# Lecture Notes: A Nanobody on a Branched-Chain Aminotransferase

The target is a branched-chain-amino-acid aminotransferase from rosids, possibly one domain of the full protein. The binder is a nanobody. Every structure and every binding outcome in these notes was computed by a structure prediction model; nothing was measured in an assay.

Target sequence: MVPTVHPSSSSCLTSEADEKYANVNWEELGFTLIPTDYMYVAKCKQGESFSEGKIVPYGDISISPSAGILNYGQGLFEGLKAYRTQVGRITLFRPEQNALRMQMGADRLCMTPPSVDQFVEAVKQTVIANKKWVPPPGKGTLYIRPLLIGSGAVLGIASAPEYMFVVNEIRIYSYS

Starting binder sequence: EVQLVESGGGLVQAGGSLRLSCVASGIIIRDHVMAWYRQPPGNERDWVATIQDDDTLEADSVKGRFTVSRDNAKNTLYLQMNSLEPEDTATYYCWDVKSKIWGQGTLVTVSS

Numbering runs sequentially along each chain, so antibody numbering schemes do not apply.

The site posed a mixed chemical problem. Target residues Y38, I55, V56, P57, I128 and A129 offered nonpolar surface, while K20, K54, K124 and K131 surrounded it with positive charge, and E52 and E121 added negative charge. A binder had to cover the greasy parts without stranding polar groups, and place its own charges sensibly. In the starting model, binder V33 and V97 met nonpolar surface, L57 lay along the helix carrying K124, Q125 and I128, and D53 and D55 formed salt bridges with lysines.

Each mutant below was compared with the parent, meaning the best design so far.

## 1. Position 59

The edit was A to P at position 59, late in CDR2. The old alanine made only slight contact with target E121.

Checked in silico, A to P at position 59 looked like a binder upgrade, and the mutant became the parent. P59 still only grazed E121. Elsewhere, binder Y37 now touched E52, the backbone of W47 hydrogen-bonded to E52, and the Q52 side chain hydrogen-bonded to the backbone of A129. Proline's stiffer backbone may have favored this arrangement, but the contacts at position 59 do not explain the gain.

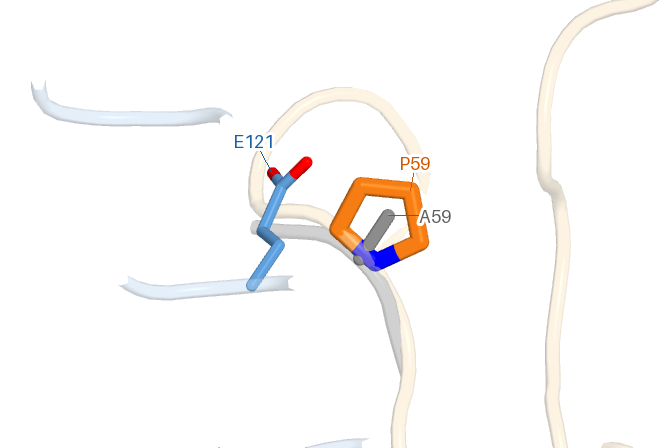
Close-up of A59P, with the old side chain in gray, the new one in orange and target residue E121 in blue. The close-ups each come from a single predicted structure, whose polar contacts are dashed; the discussion ignores those that don't recur across predictions.

## 2. Positions 33 and 52

Two edits came together: V to I at position 33, in CDR1, and Q to V at position 52, in CDR2. V33 touched target Y38 and A129. Q52 lay against I128 and K131 and hydrogen-bonded through its side chain to the backbone of A129.

Here the pair was examined, and predicted binding to the target was enhanced by it. Both edits were carried forward. I33 kept the contacts of V33, while V52 kept only I128. Binder D55 also lost its contact with T14. A nonpolar side chain probably suits I128 better than an amide does, though the pair cannot show which edit mattered.

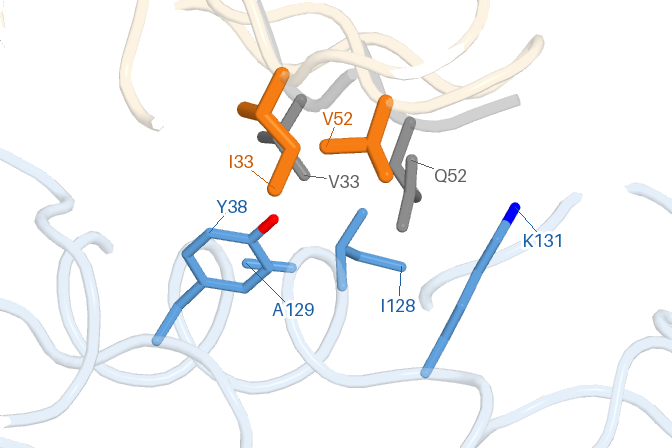
Close-up of V33I and Q52V, with target residues Y38, I128, A129 and K131.

## 3. Positions 55 and 57

This mutant combined D to E at position 55 with L to M at position 57, both in CDR2. D55 formed a salt bridge with target K131 but sat near the like-charged D18. L57 touched K124, Q125 and I128.

Carrying both edits, the binder was probably weaker than the parent, which was kept. E55 reached T14 and no longer paired with K131. M57 lost K124. Farther off, the W95 side chain lost its hydrogen bond to the backbone of I55, and D46 no longer sat near the like-charged E52. The missing salt bridge may have contributed, but the two edits were not separated.

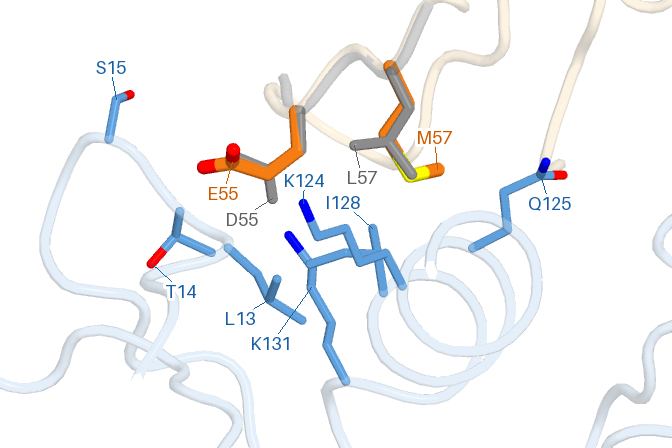
Close-up of D55E and L57M, with target residues L13, T14, S15, K124, Q125, I128 and K131.

## 4. Position 55

The edit was D to N at position 55, again replacing the aspartate that paired with K131 and sat near D18.

Given this edit, the model would expect binding that is essentially unaltered, so the parent stayed. N55 made a hydrogen bond to K131 in place of the salt bridge. Losing one charge attraction while also escaping the repulsion from D18 could plausibly balance out.

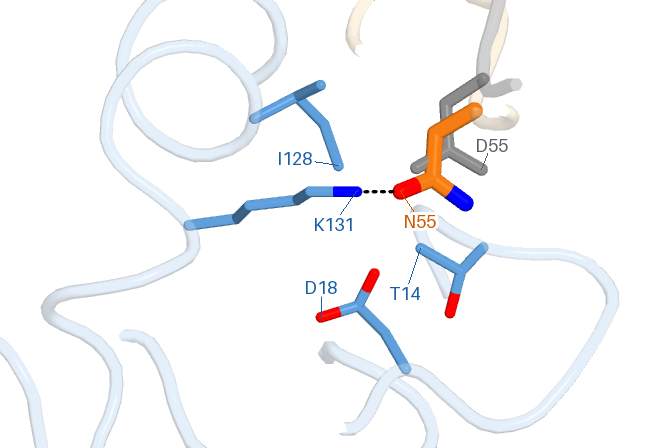
Close-up of D55N, with target residues T14, D18, I128 and K131.

## 5. Positions 33 and 98

Two edits were combined: I to V at position 33 and K to H at position 98, in CDR3. I33 touched target Y38 and A129; K98 only brushed P57.

According to the prediction, the pair made the binder no better or worse at holding the target, and the parent was kept. V33 now touched Y38 alone, and H98 lightly met Y38 instead of P57. Valine and isoleucine are both branched and nonpolar, so a small difference there would be unsurprising.

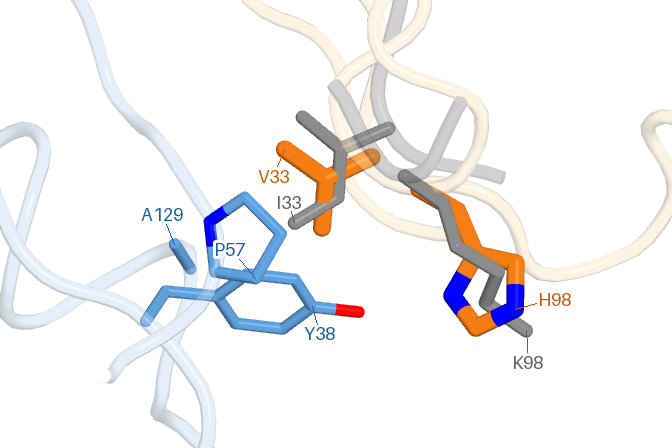
Close-up of I33V and K98H, with target residues Y38, P57 and A129.

## 6. Position 57

The edit was L to F at position 57. The leucine touched target K124, Q125 and I128.

L to F at position 57, against the target: strongly unfavorable, by prediction. The parent stayed. The model did not settle on a trustworthy placement for this mutant, so no new contacts can be read. Phenylalanine is bulkier than leucine and may not fit the same space.

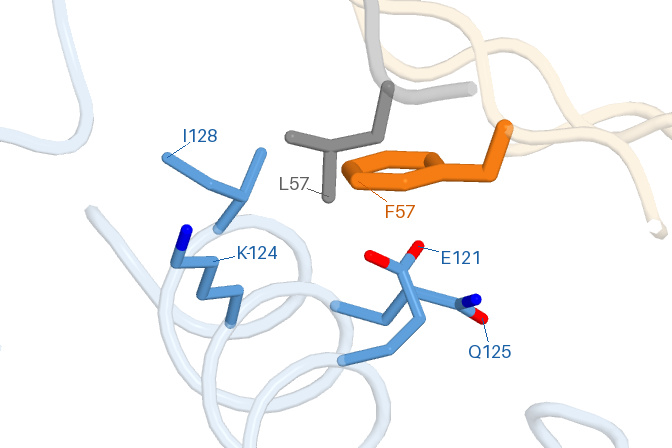
Close-up of L57F, with target residues E121, K124, Q125 and I128.

## 7. Position 97

The edit was V to N at position 97, in CDR3. The valine lay among target Y38, I55 and V56.

Checked in silico, V to N at position 97 looked like a severe binder downgrade, and the parent was kept. Again the predicted placement was too uncertain to interpret contact by contact. A polar amide is likely a poor match for such nonpolar surroundings.

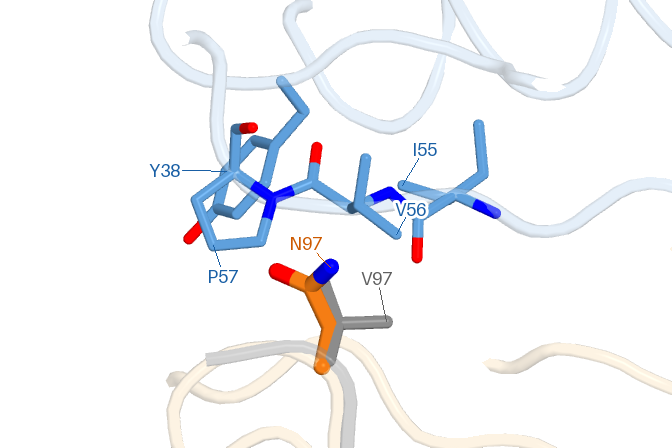
Close-up of V97N, the mutant laid onto the earlier design's pose, with target residues Y38, I55, V56 and P57.

## 8. Position 100

The edit was K to E at position 100, near the end of CDR3. The lysine touched target P57.

Here K to E at position 100 was examined, and predicted binding was enhanced by it; the mutant became the parent. E100 touched V56 as well as P57. Removing a positive charge from a site with several lysines may have helped, though no new salt bridge appeared.

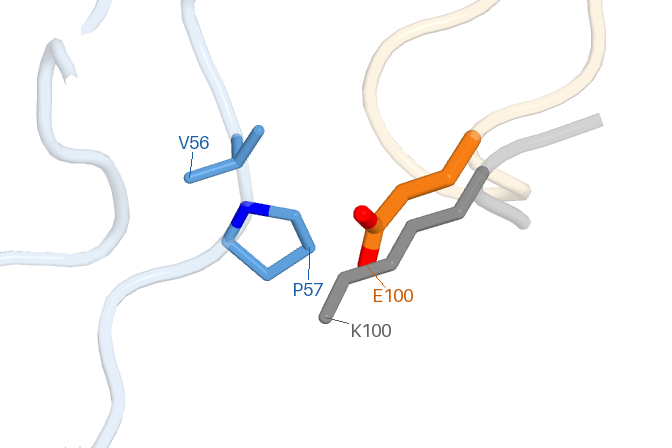
Close-up of K100E, with target residues V56 and P57.

## 9. Positions 33 and 55

The mutant paired I to V at position 33 with D to A at position 55. I33 touched target Y38 and A129. D55 now touched T14 and I128 and held its salt bridge with K131.

Carrying both edits, the binder was probably stronger than the parent, and it took over that role. V33 kept both of its predecessor's contacts, and A55 lay against I128 and K131. L57 gained contact with I128, while binder D53 lost its salt bridge with K20. A small nonpolar residue may suit the surface near I128, but the contacts do not fully explain a gain that came with two lost salt bridges, nor do they separate the edits.

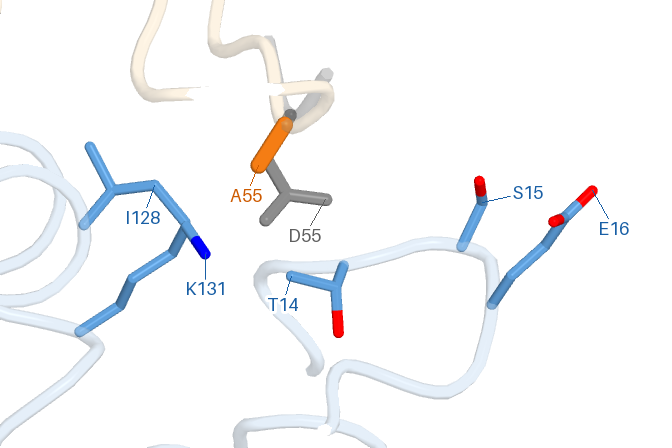
Close-up of D55A, with target residues T14, S15, E16, I128 and K131.

## 10. Positions 57 and 59

Two edits came together: L to I at position 57 and P to D at position 59. L57 touched target K124, Q125 and I128; P59 lightly met E121.

Given the pair, the model would expect binding that is diminished, so the parent stayed. I57 kept all three contacts, whereas D59 placed a negative charge near E121. That repulsion is a plausible cause, though the edits were not tested apart here.

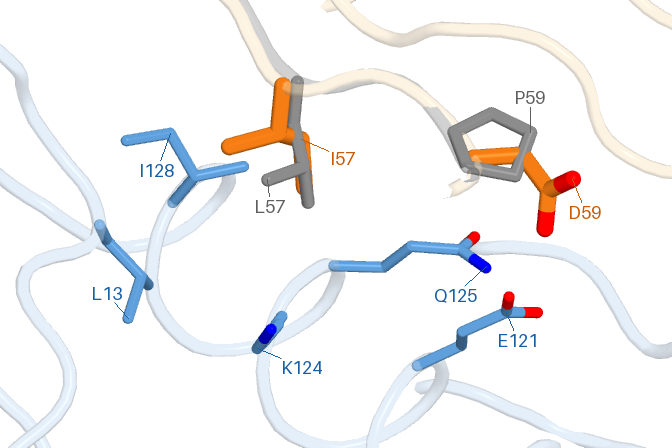
Close-up of L57I and P59D, with target residues L13, E121, K124, Q125 and I128.

## 11. Positions 52 and 100

This mutant combined V to P at position 52 with E to Q at position 100. V52 touched target I128 and K131; E100 touched P57.

According to the prediction, the pair made the binder much worse at holding the target, and the parent was kept. Both new residues preserved the old contacts. The losses lay elsewhere: E44 gave up its hydrogen bond to S51, and D53 left K20 and K131. Proline's restricted backbone may have disturbed CDR2, but the pair alone cannot assign the blame.

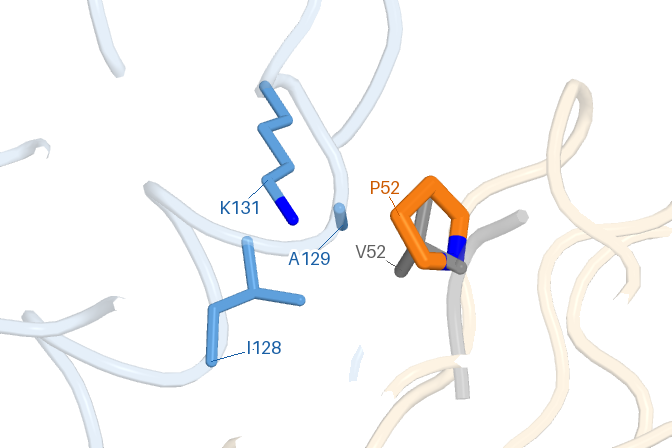
Close-up of V52P, with target residues I128, A129 and K131.

## 12. Positions 57 and 98

The edits were L to I at position 57 and K to E at position 98. L57 touched target K124, Q125 and I128; K98 only skimmed P57.

The two edits together, against the target: no real effect, by prediction. The parent stayed. I57 lost Q125, while E98 touched Y38 and hydrogen-bonded to it. The new polar contact may have offset the lost one.

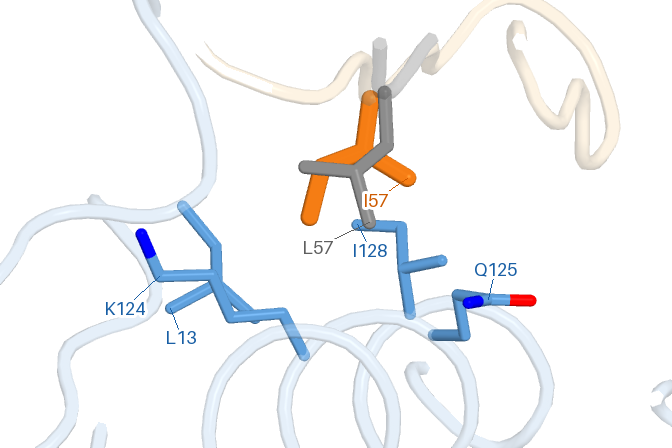
Close-up of L57I, with target residues L13, K124, Q125 and I128.

## 13. Position 57

The edit was L to Q at position 57, replacing the leucine that touched K124, Q125 and I128.

Checked in silico, L to Q at position 57 looked like a drastic binder downgrade, and the parent was kept. Q57 held only Q125, and the whole binder shifted. Y37 lost E52, K54 and its side-chain hydrogen bond to the backbone of G53. In exchange, D31 formed a salt bridge with K20, the V33 backbone hydrogen-bonded to Y38, and R30 came near the like-charged K20. A polar amide probably replaces leucine's nonpolar contact poorly.

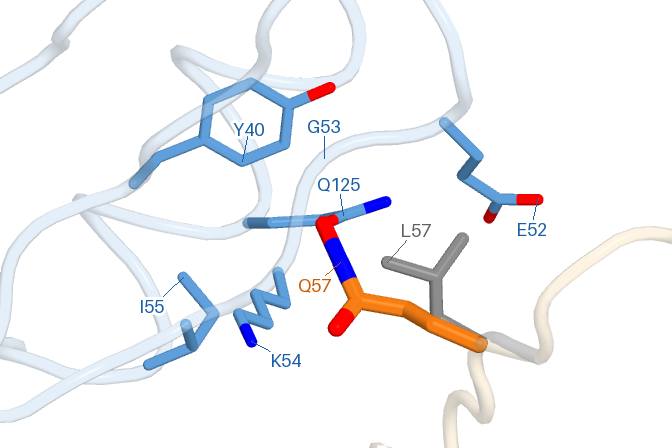
Close-up of L57Q, the old binder laid onto the new pose, with target residues Y40, E52, G53, K54, I55 and Q125.

## 14. Position 100

The edit was E to M at position 100. The glutamate touched target P57.

Here E to M at position 100 was examined, and predicted binding was about unaffected by it. The parent stayed. M100 touched V56 and P57, and binder E44 came near the like-charged E48. Methionine's nonpolar chain suits those two residues, which may be why losing the negative charge cost little.

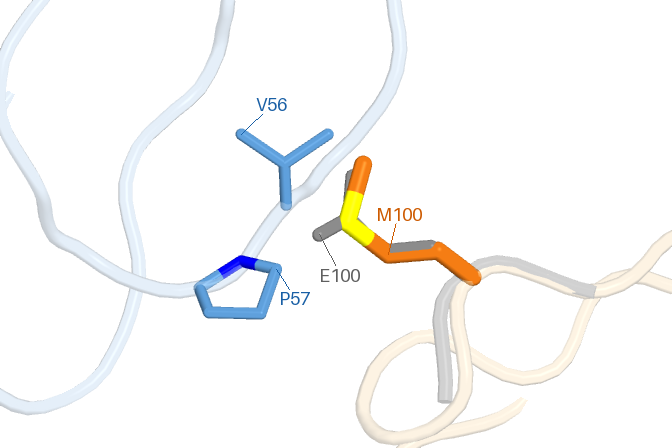
Close-up of E100M, with target residues V56 and P57.

## 15. Position 52

The edit was V to P at position 52, this time alone. The valine touched target I128 and K131.

Carrying it, the binder was probably far weaker than the parent, which was kept. P52 retained both contacts, yet the pose shifted. Y37 exchanged its hydrogen bond to the G53 backbone for one to Q125, W47 moved onto K124 and I128, E44 lost its hydrogen bond to S51, and D46 left the vicinity of E52. Proline's backbone constraint is again the likely reason, since the local contacts survived.

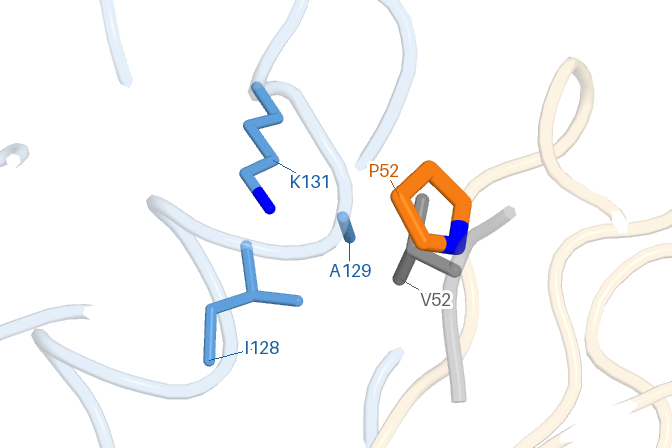
Close-up of V52P, with target residues I128, A129 and K131.

## 16. Position 54

The edit was D to Q at position 54, in CDR2. The aspartate formed a salt bridge with target K20.

Given this edit, the model would expect binding that is roughly unaltered, so the parent stayed. Q54 made no lasting contact with the target, and E44 came near E48. The K20 salt bridge may contribute little overall, perhaps because D53 also touches that lysine.

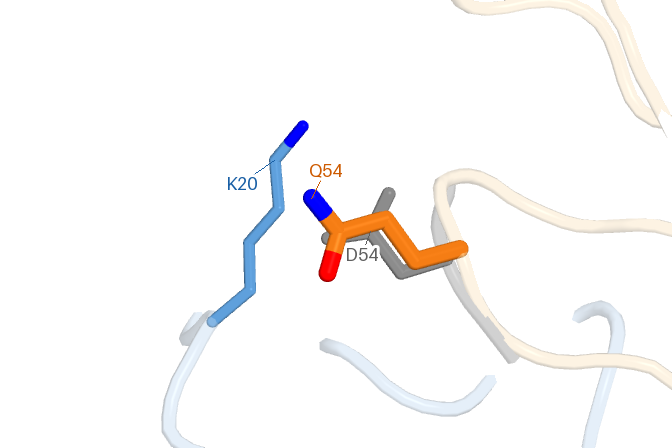
Close-up of D54Q, with target residue K20.

## The best design

The overall best was the mutant from section 9. Relative to the start it carries Q52V, D55A, A59P and K100E; position 33 is back to valine. It is predicted to bind far better than the starting design.

Final binder sequence: EVQLVESGGGLVQAGGSLRLSCVASGIIIRDHVMAWYRQPPGNERDWVATIVDDATLEPDSVKGRFTVSRDNAKNTLYLQMNSLEPEDTATYYCWDVKSEIWGQGTLVTVSS

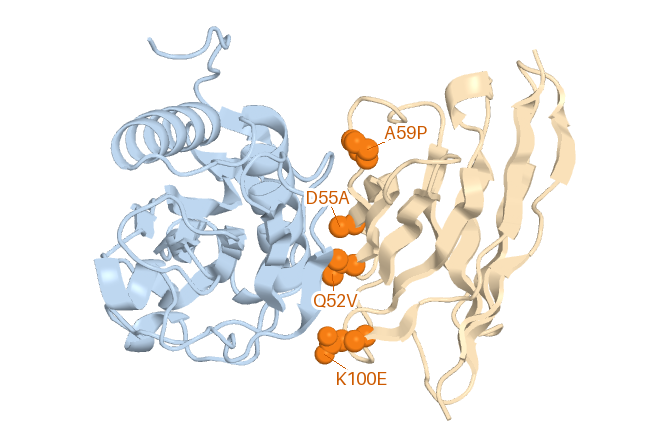
The whole final complex, with the target in pale blue, the binder in pale orange and the side chains that differ from the start as orange spheres.

## What this target wants from a binder

The predictions favor a nonpolar core. Position 57 wants leucine against K124, Q125 and I128: phenylalanine and glutamine were each predicted to be far worse, while isoleucine was neutral in one pair and part of a weaker one in another. Position 97 wants a nonpolar side chain such as valine among Y38, I55 and V56, judging by the one replacement tried. Position 52 favors valine and should avoid proline. Position 33 accepts valine or isoleucine.

Charge needs more care. At position 100, glutamate was favored over lysine, and methionine did as well as glutamate, so a negative charge is not essential. At position 55, asparagine matched aspartate, and alanine appeared in a winning pair, so the K131 salt bridge seems dispensable. Proline suits position 59; aspartate there, near E121, appeared in a weaker pair. Positions 54 and 98 look tolerant.

Y37, W47, D53 and W95 also hold the modelled interface, through E52, G53, K54, I55, E121, Q125, K20 and K131. None was varied, so keeping them is a cautious default, not a tested rule.